# Editing a helical minibinder against a GntR-type protein

A binding site made largely of loops and helix ends poses a mixed chemical problem: a binder must cover exposed nonpolar groups while accommodating the backbone atoms and charges between them. The site studied here, on an HTH GntR-type domain-containing protein, presented leucine, proline and methionine among glycines and polar side chains.

Target sequence: MKIEFSPNTPIYIQVMEYIKKEIVTGHLLPGDKIPSVRELASELQVNPNTIQRTFQELERDGVVVTRRGMGRYVTNEGEKIMELRKEMAKELLHSFIDGMDNLGFSEEEILTILRSSLEKKREES

Starting binder, 65 residues: SYRELYRQYALADPRLAELFQIYTNPDITKADKKRRAEIFRSLTPEQQEIFARWVALRQEALEAQ

The predicted pose of the binder on its target:
């Protein structure tokens, strides 16, 4: 598991986003067991308290669930995973649009650039 | 039941069948984890939801034993 941490964002938030990405991309499937606090802290080279905070927030969001005596798991609630995917996509879209607006691009220019970029990516795959 | 979901959806789509098979394997390799992620991403949102439902029903059945 490899994360390049940015100094501009709290580490627990960056770990949260990493785990959420693993879930929506299928690297962590519904019902998968999440590594323990100690295991993940060692793997990422972060303070265990940071991982505990990460898990608390993921549990609050309903993305991770505690199973008594067994540990923490990715939720089996498919609608929660679909909601997570939509929220992450929405955040990316808003950030993109805001960035383009700040650079002075018009709506029409943004659409043209996006269409062209998507066509180029499709041709390269 | 989760077995009925398997028959209904796995027979119709071999990628779902492969995903169910890899998911139930207790000794999956690193390559198996990569493969199941690839399959999951190739599924429609509906198929992803069916998989999550299958997991939940299977877990309930195993806990009832």
């Amino acid at each position: 598991m490899k994360i390049e941490f940015s100094p501009n964002t709290p580490i627990y938030i960056q770990v949260m986003e990493y785990i959420k990405k693993e879930i929506v991309t299928g690297h962590l499937l519904p019902g998968d067991k999440i590594p323990s606090v100690r295991e993940l802290a060692s793997e990422l080279q972060v303070n265990p308290n940071t991982i505990q905070r990460t898990f608390q927030e993921l549990e609050r969001d309903g993305v991770v669930v505690t199973r008594r005596g067994m540990g923490r798991y990715v939720t089996n609630e498919g609608e929660k995973i679909m909601e997570l995917r939509k929220e992450m996509a929405k955040e990316l879209l808003h950030s993109f649009i805001d960035g383009m607006d700040n650079l002075g691009f018009s709506e029409e220019e943004i659409l043209t650039i996006l269409r062209s970029s998507l066509e180029k990516k499709r041709e390269e795959s | 039941s989760y077995r009925e979901l398997y028959r209904q959806y796995a027979l119709a789509d071999p990628r779902l069948a492969e995903l169910f098979q890899i998911y139930t394997n207790p000794d999956i390799t690193k390559a198996d984890k990569k493969r199941r992620a690839e399959i999951f991403r190739s599924l429609t949102p509906e198929q992803q939801e069916i998989f999550a439902r299958w997991v939940a029903l299977r877990q309930e059945a195993l806990e009832a034993q």

All structures and binding effects described here were computed, and none was measured at the bench.

In the starting model, binder residues Y23, R36, A37, F40 and F51 gathered around the target loop running from G26 to D32. The binder's fourth helix also reached target R67, N76 and M82. Each step below began from the best design so far, called the parent.

## Step 1: R36F/R41D/A56Y/E63A

R36F/R41D/A56Y/E63A made a far poorer predicted binder, with no reliable placement on the target. In the parent, binder R36 formed a salt bridge with target D32, while R41 hydrogen-bonded to target H27 and the T25 backbone. Losing both arginines was a plausible cause, but could not be separated from the two edits in helix 4.

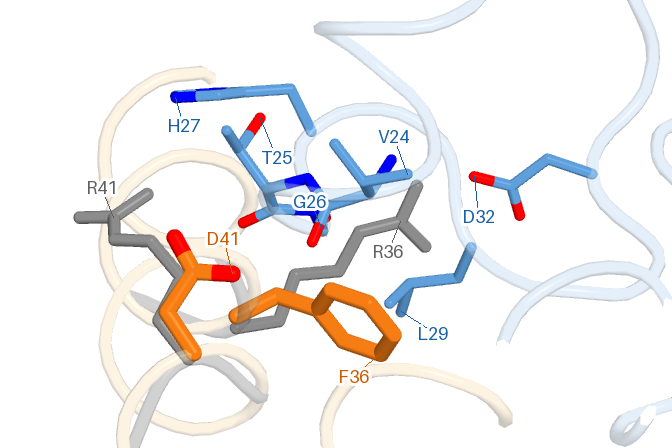
R36F and R41D are overlaid on the parent's pose near target T25, H27 and D32, with old side chains gray, new ones orange and target residues blue. These views use one predicted model apiece and draw its polar contacts as dashes; a bond that most other predictions lack is treated as absent in the text.

## Step 2: Y23N/R41H/V55H/Q59E

With Y23N/R41H/V55H/Q59E, predicted affinity decreased sharply and the binding geometry became uncertain. Binder Y23, in helix 2, had rested against target L29 and hydrogen-bonded to the P30 backbone. Asparagine probably lacked the reach for both jobs, and histidine at 41 may also have fallen short, though no edit was isolated.

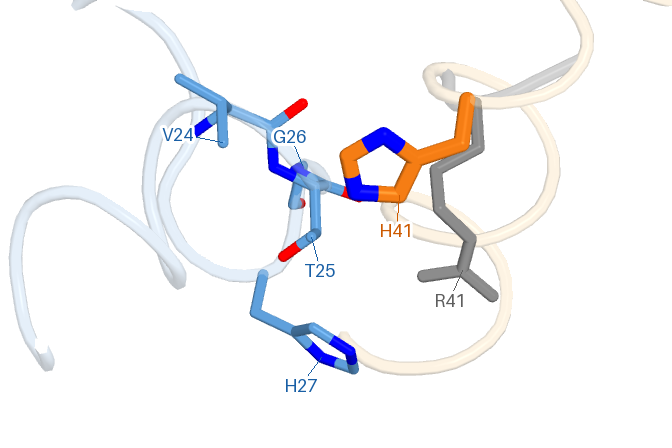
R41H is superimposed on the parent's pose beside target T25 and H27.

## Step 3: Y23F/R36V/F40D/A56Q

Y23F/R36V/F40D/A56Q had a strongly negative predicted effect, leaving no dependable bound arrangement. The binder lost its Y23 hydroxyl and R36 charge, and gained a carboxylate where F40 had covered target G26 and L29. Burying an unpaired charge is costly, but any of these edits could have contributed.

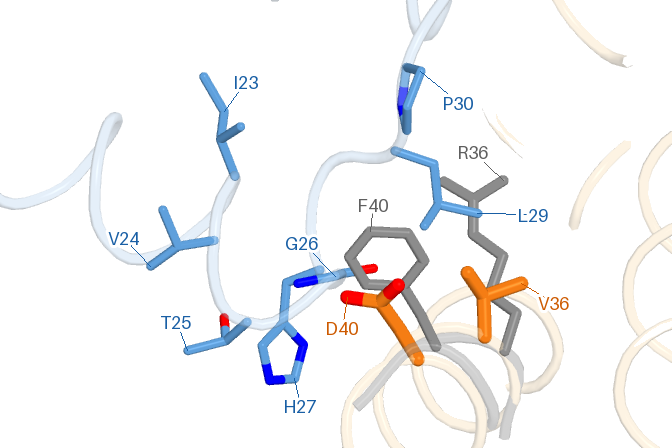
F40D and R36V are laid onto the parent's pose near target G26, H27 and L29.

## Step 4: Y9H

Y9H left predicted affinity about the same and was not kept. Neither side chain made lasting contact with the target from helix 1. Elsewhere, binder F40 picked up a contact with target P30, without evident benefit.

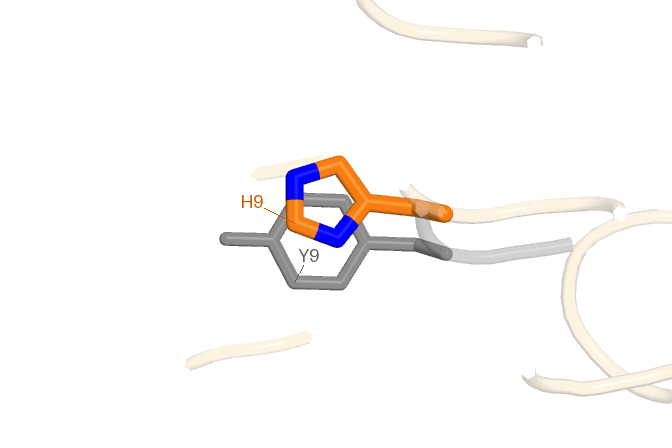
Y9H is shown with no target residue close enough to draw.

## Step 5: T44S

The predicted effect of T44S was neutral, so the parent stayed. The edit removed a methyl group in the loop between binder helices 3 and 4, where neither residue steadily engaged the target.

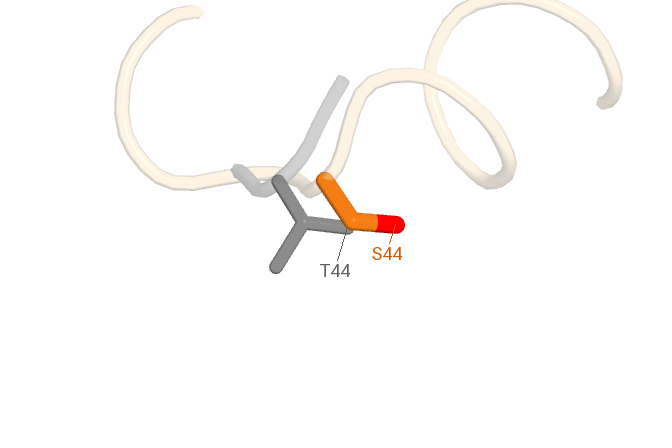
T44S appears with no target residue in drawing range.

## Step 6: F40I

F40I was predicted to destabilize the complex severely, and the binder could no longer be placed with confidence. The ring of binder F40, in helix 3, had lain against target G26 and L29. Glycine leaves its backbone accessible to a flat ring, which the shorter, branched isoleucine probably could not imitate. Hydrophobicity alone appeared insufficient.

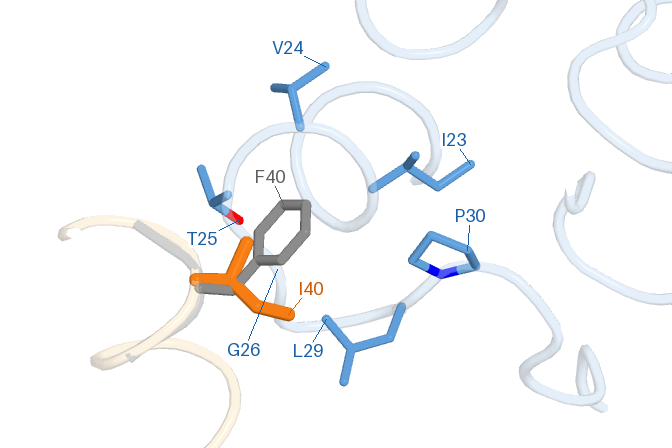
F40I is overlaid on the parent's pose beside target G26, L29 and P30.

## Step 7: Y23L/R36M/R41Y/A52L

Y23L/R36M/R41Y/A52L gave a much poorer predicted binder with no well-defined position. Three binder residues that made polar bonds were replaced, and the small A52, against target P30, was enlarged. Lost bonds or crowding could each have been responsible.

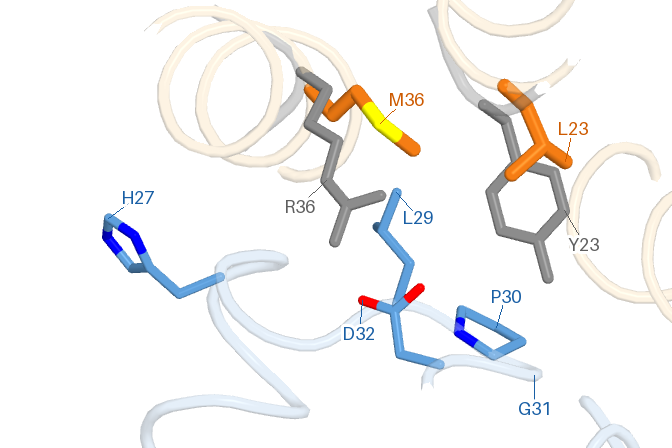
Y23L and R36M are placed on the parent's pose near target L29, P30 and D32.

## Step 8: E49L

With E49L, predicted affinity increased greatly, and this design became the parent. Binder E49, in helix 4, had held its negative charge close to target E79. Leucine instead nestled against target G78, E79 and M82. One edit thus seemed to do two things, relieving repulsion and adding nonpolar contact. Even a charged residue such as glutamate offers methylene groups for a leucine to lean on.

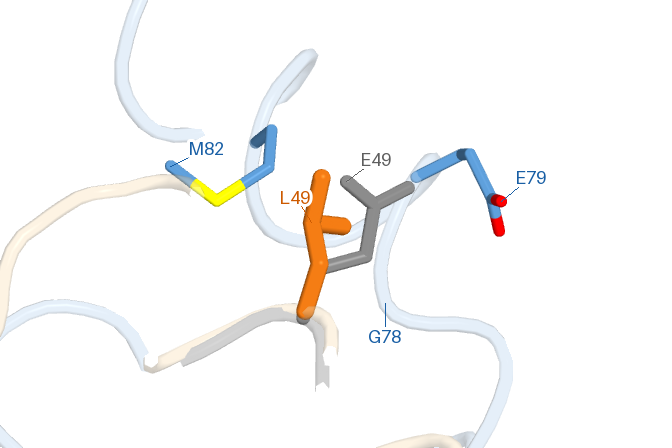
E49L is shown with target G78, E79 and M82.

## Step 9: F51V

After F51V, the modelled interface deteriorated badly. Binder F51 had reached from helix 4 to target L29 and P30, whereas valine made no persistent contact. It was apparently too short to cover this nonpolar patch.

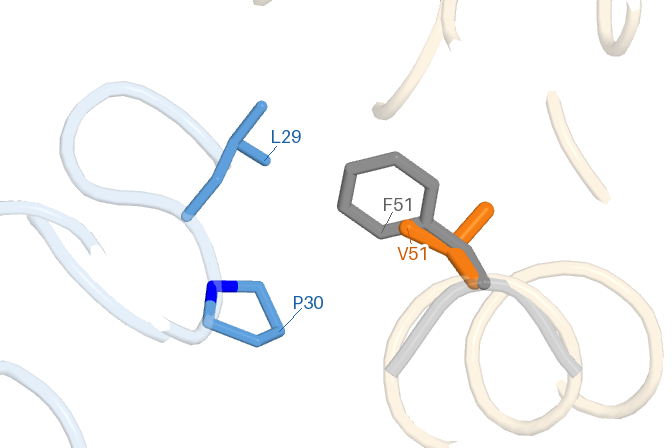
F51V is shown opposite target L29 and P30.

## Step 10: Q59E

Q59E made little difference to predicted affinity and was not adopted. In this parent, binder Q59 hydrogen-bonded to target N76. Glutamate preserved that bond and added a salt bridge to target R67. The cost of stripping water from the charges may have cancelled their attraction.

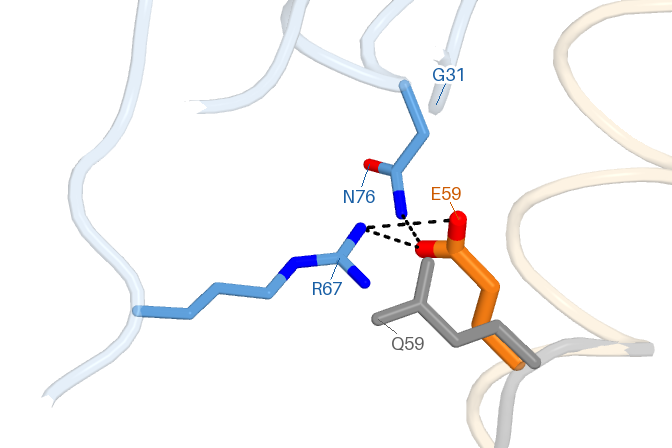
Q59E appears alongside target G31, R67 and N76.

## Step 11: L19W

The predicted effect of L19W was strongly negative, with no trustworthy bound pose. Binder L19, in helix 2, had only grazed target L29, so lost contact explained little. The bulky indole may have displaced neighbouring binder side chains.

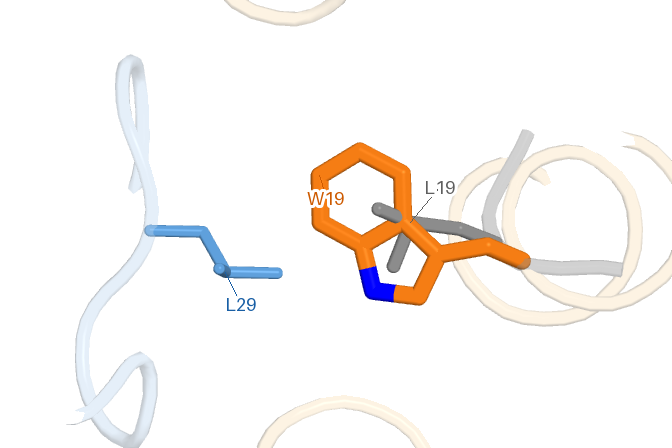
L19W is shown with target L29.

## Step 12: V55T

V55T was predicted to stabilize the complex and joined E49L in the parent. From helix 4, binder V55 had merely brushed target P30, G31 and N76. Threonine settled against P30 and hydrogen-bonded to N76, suggesting that a valine-like shape bearing a hydroxyl suited this partly polar spot. Meanwhile, binder Q59 lost its own bond to N76, and A37 gained contact with target G26.

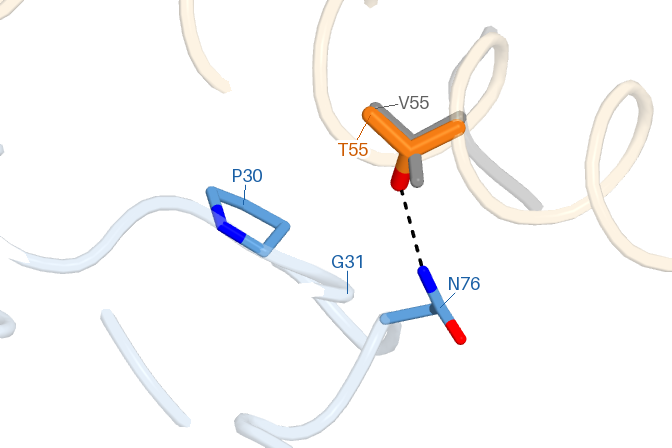
V55T is shown among target P30, G31 and N76.

## Step 13: L19A

With L19A, predicted affinity decreased steeply. Alanine gave up only a marginal contact with target L29, too little to account for the result. Since tryptophan had also fared badly, leucine probably supplied the volume needed to support the binder's own packing.

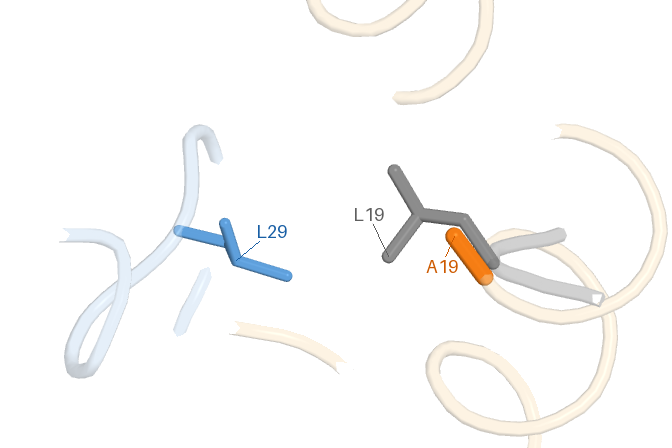
L19A appears with target L29.

## Step 14: Q8E

Q8E produced an essentially equivalent predicted binder and was set aside. Neither glutamine nor glutamate held a contact with the target from helix 1, which presumably left the new charge with little influence.

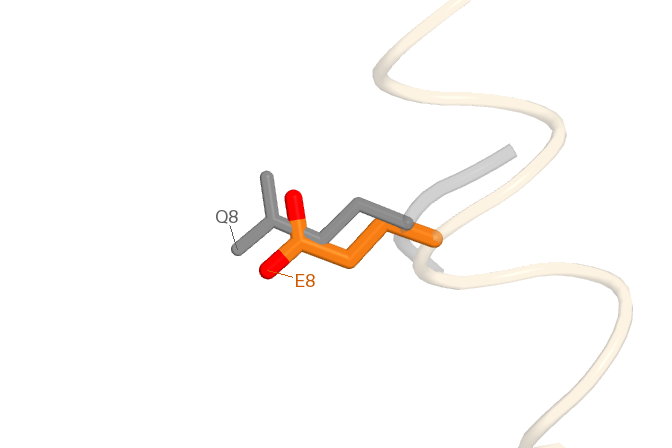
Q8E is shown without target residues, none being near enough.

## Step 15: F51L

F51L yielded a poorer predicted binder. Leucine only skimmed target L29 and P30, where the ring had packed. Elsewhere, binder R36 gained a hydrogen bond to the target H27 backbone and F40 met target T25, while A37 lost target G26. The penalty was milder than with valine, consistent with a need for reach and surface area at position 51.

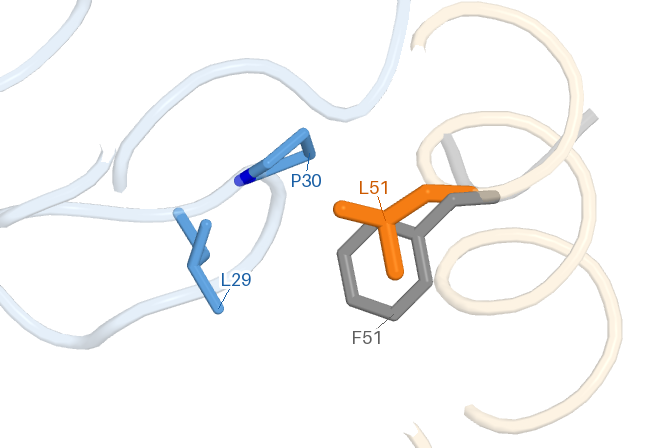
F51L is drawn beside target L29 and P30.

## Step 16: A52S

A52S was neutral in its predicted effect and was not carried forward. Serine sat against target P30 as alanine had, although binder Q48 lost contact with target M82. A second small residue seemed tolerable, but its hydroxyl found no partner on the target.

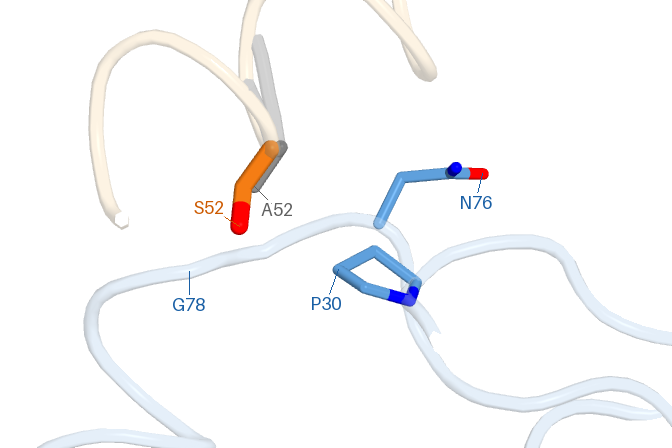
A52S is shown near target P30, N76 and G78.

## Step 17: L19Y/R36Q/F40W/A56V

L19Y/R36Q/F40W/A56V was predicted to destabilize the complex greatly, and no convincing placement emerged. The edits enlarged the binder's sensitive position 19, removed the charge paired with target D32, and added bulk facing target G26 and N76. With so many candidate causes, tryptophan at 40 could not be judged separately.

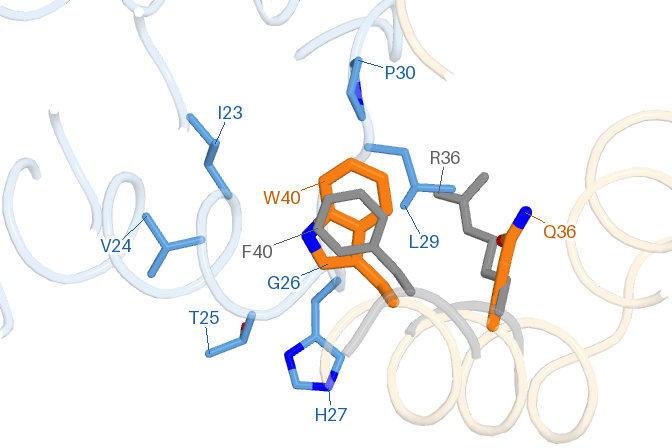
F40W and R36Q appear with target G26, H27, L29 and P30.

## Step 18: Y9H/F40Y/T44S/E63D

With Y9H/F40Y/T44S/E63D, the modelled interface improved, and all four edits were kept. Binder Y40 preserved the ring's contacts with target G26 and L29. Near the end of helix 4, D63 formed a salt bridge with target R67, which E63 had scarcely touched. H9 and S44 made no steady contact, and each had been neutral alone in the starting design. F40Y or E63D therefore seemed the likelier source of the gain, though neither was tested singly.

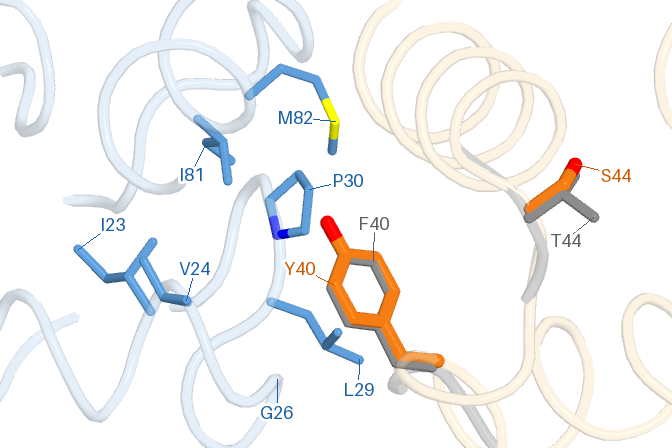
F40Y and T44S are shown with target V24, G26, L29, P30, I81 and M82.

## The resulting design

The best design came from step 18. It carried Y9H/F40Y/T44S/E49L/V55T/E63D and was a far better predicted binder than the start, with a confidently modelled interface.

Final sequence: SYRELYRQHALADPRLAELFQIYTNPDITKADKKRRAEIYRSLSPEQQLIFARWTALRQEALDAQ

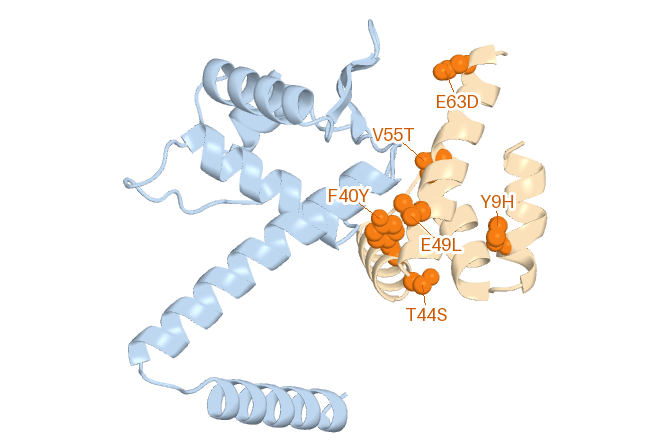
The whole final complex shows the target in pale blue, the binder in pale orange and side chains that differ from the start as orange spheres.

## What this target wants from a binder

The predictions favored aromatic cover for the target's G26, L29 and P30, supplied by phenylalanine or tyrosine at binder position 40 and phenylalanine at 51. Around these rings, binder Y23, R36 and R41 bonded to the target's P30 backbone, D32 side chain and T25 backbone, respectively. Every variant replacing them fared badly, though always in combination with other edits.

Along helix 4, the predictions favored leucine at 49 against target G78, E79 and M82, and threonine at 55 between target P30 and N76. Alanine or serine served at 52. Aspartate at 63 paired with target R67, although a bridge to that arginine from position 59 had brought no gain.

The predictions argued against a negative charge facing target E79, smaller aliphatic side chains in place of the rings at 40 and 51, and large changes in size at binder L19, which mattered despite hardly meeting the target.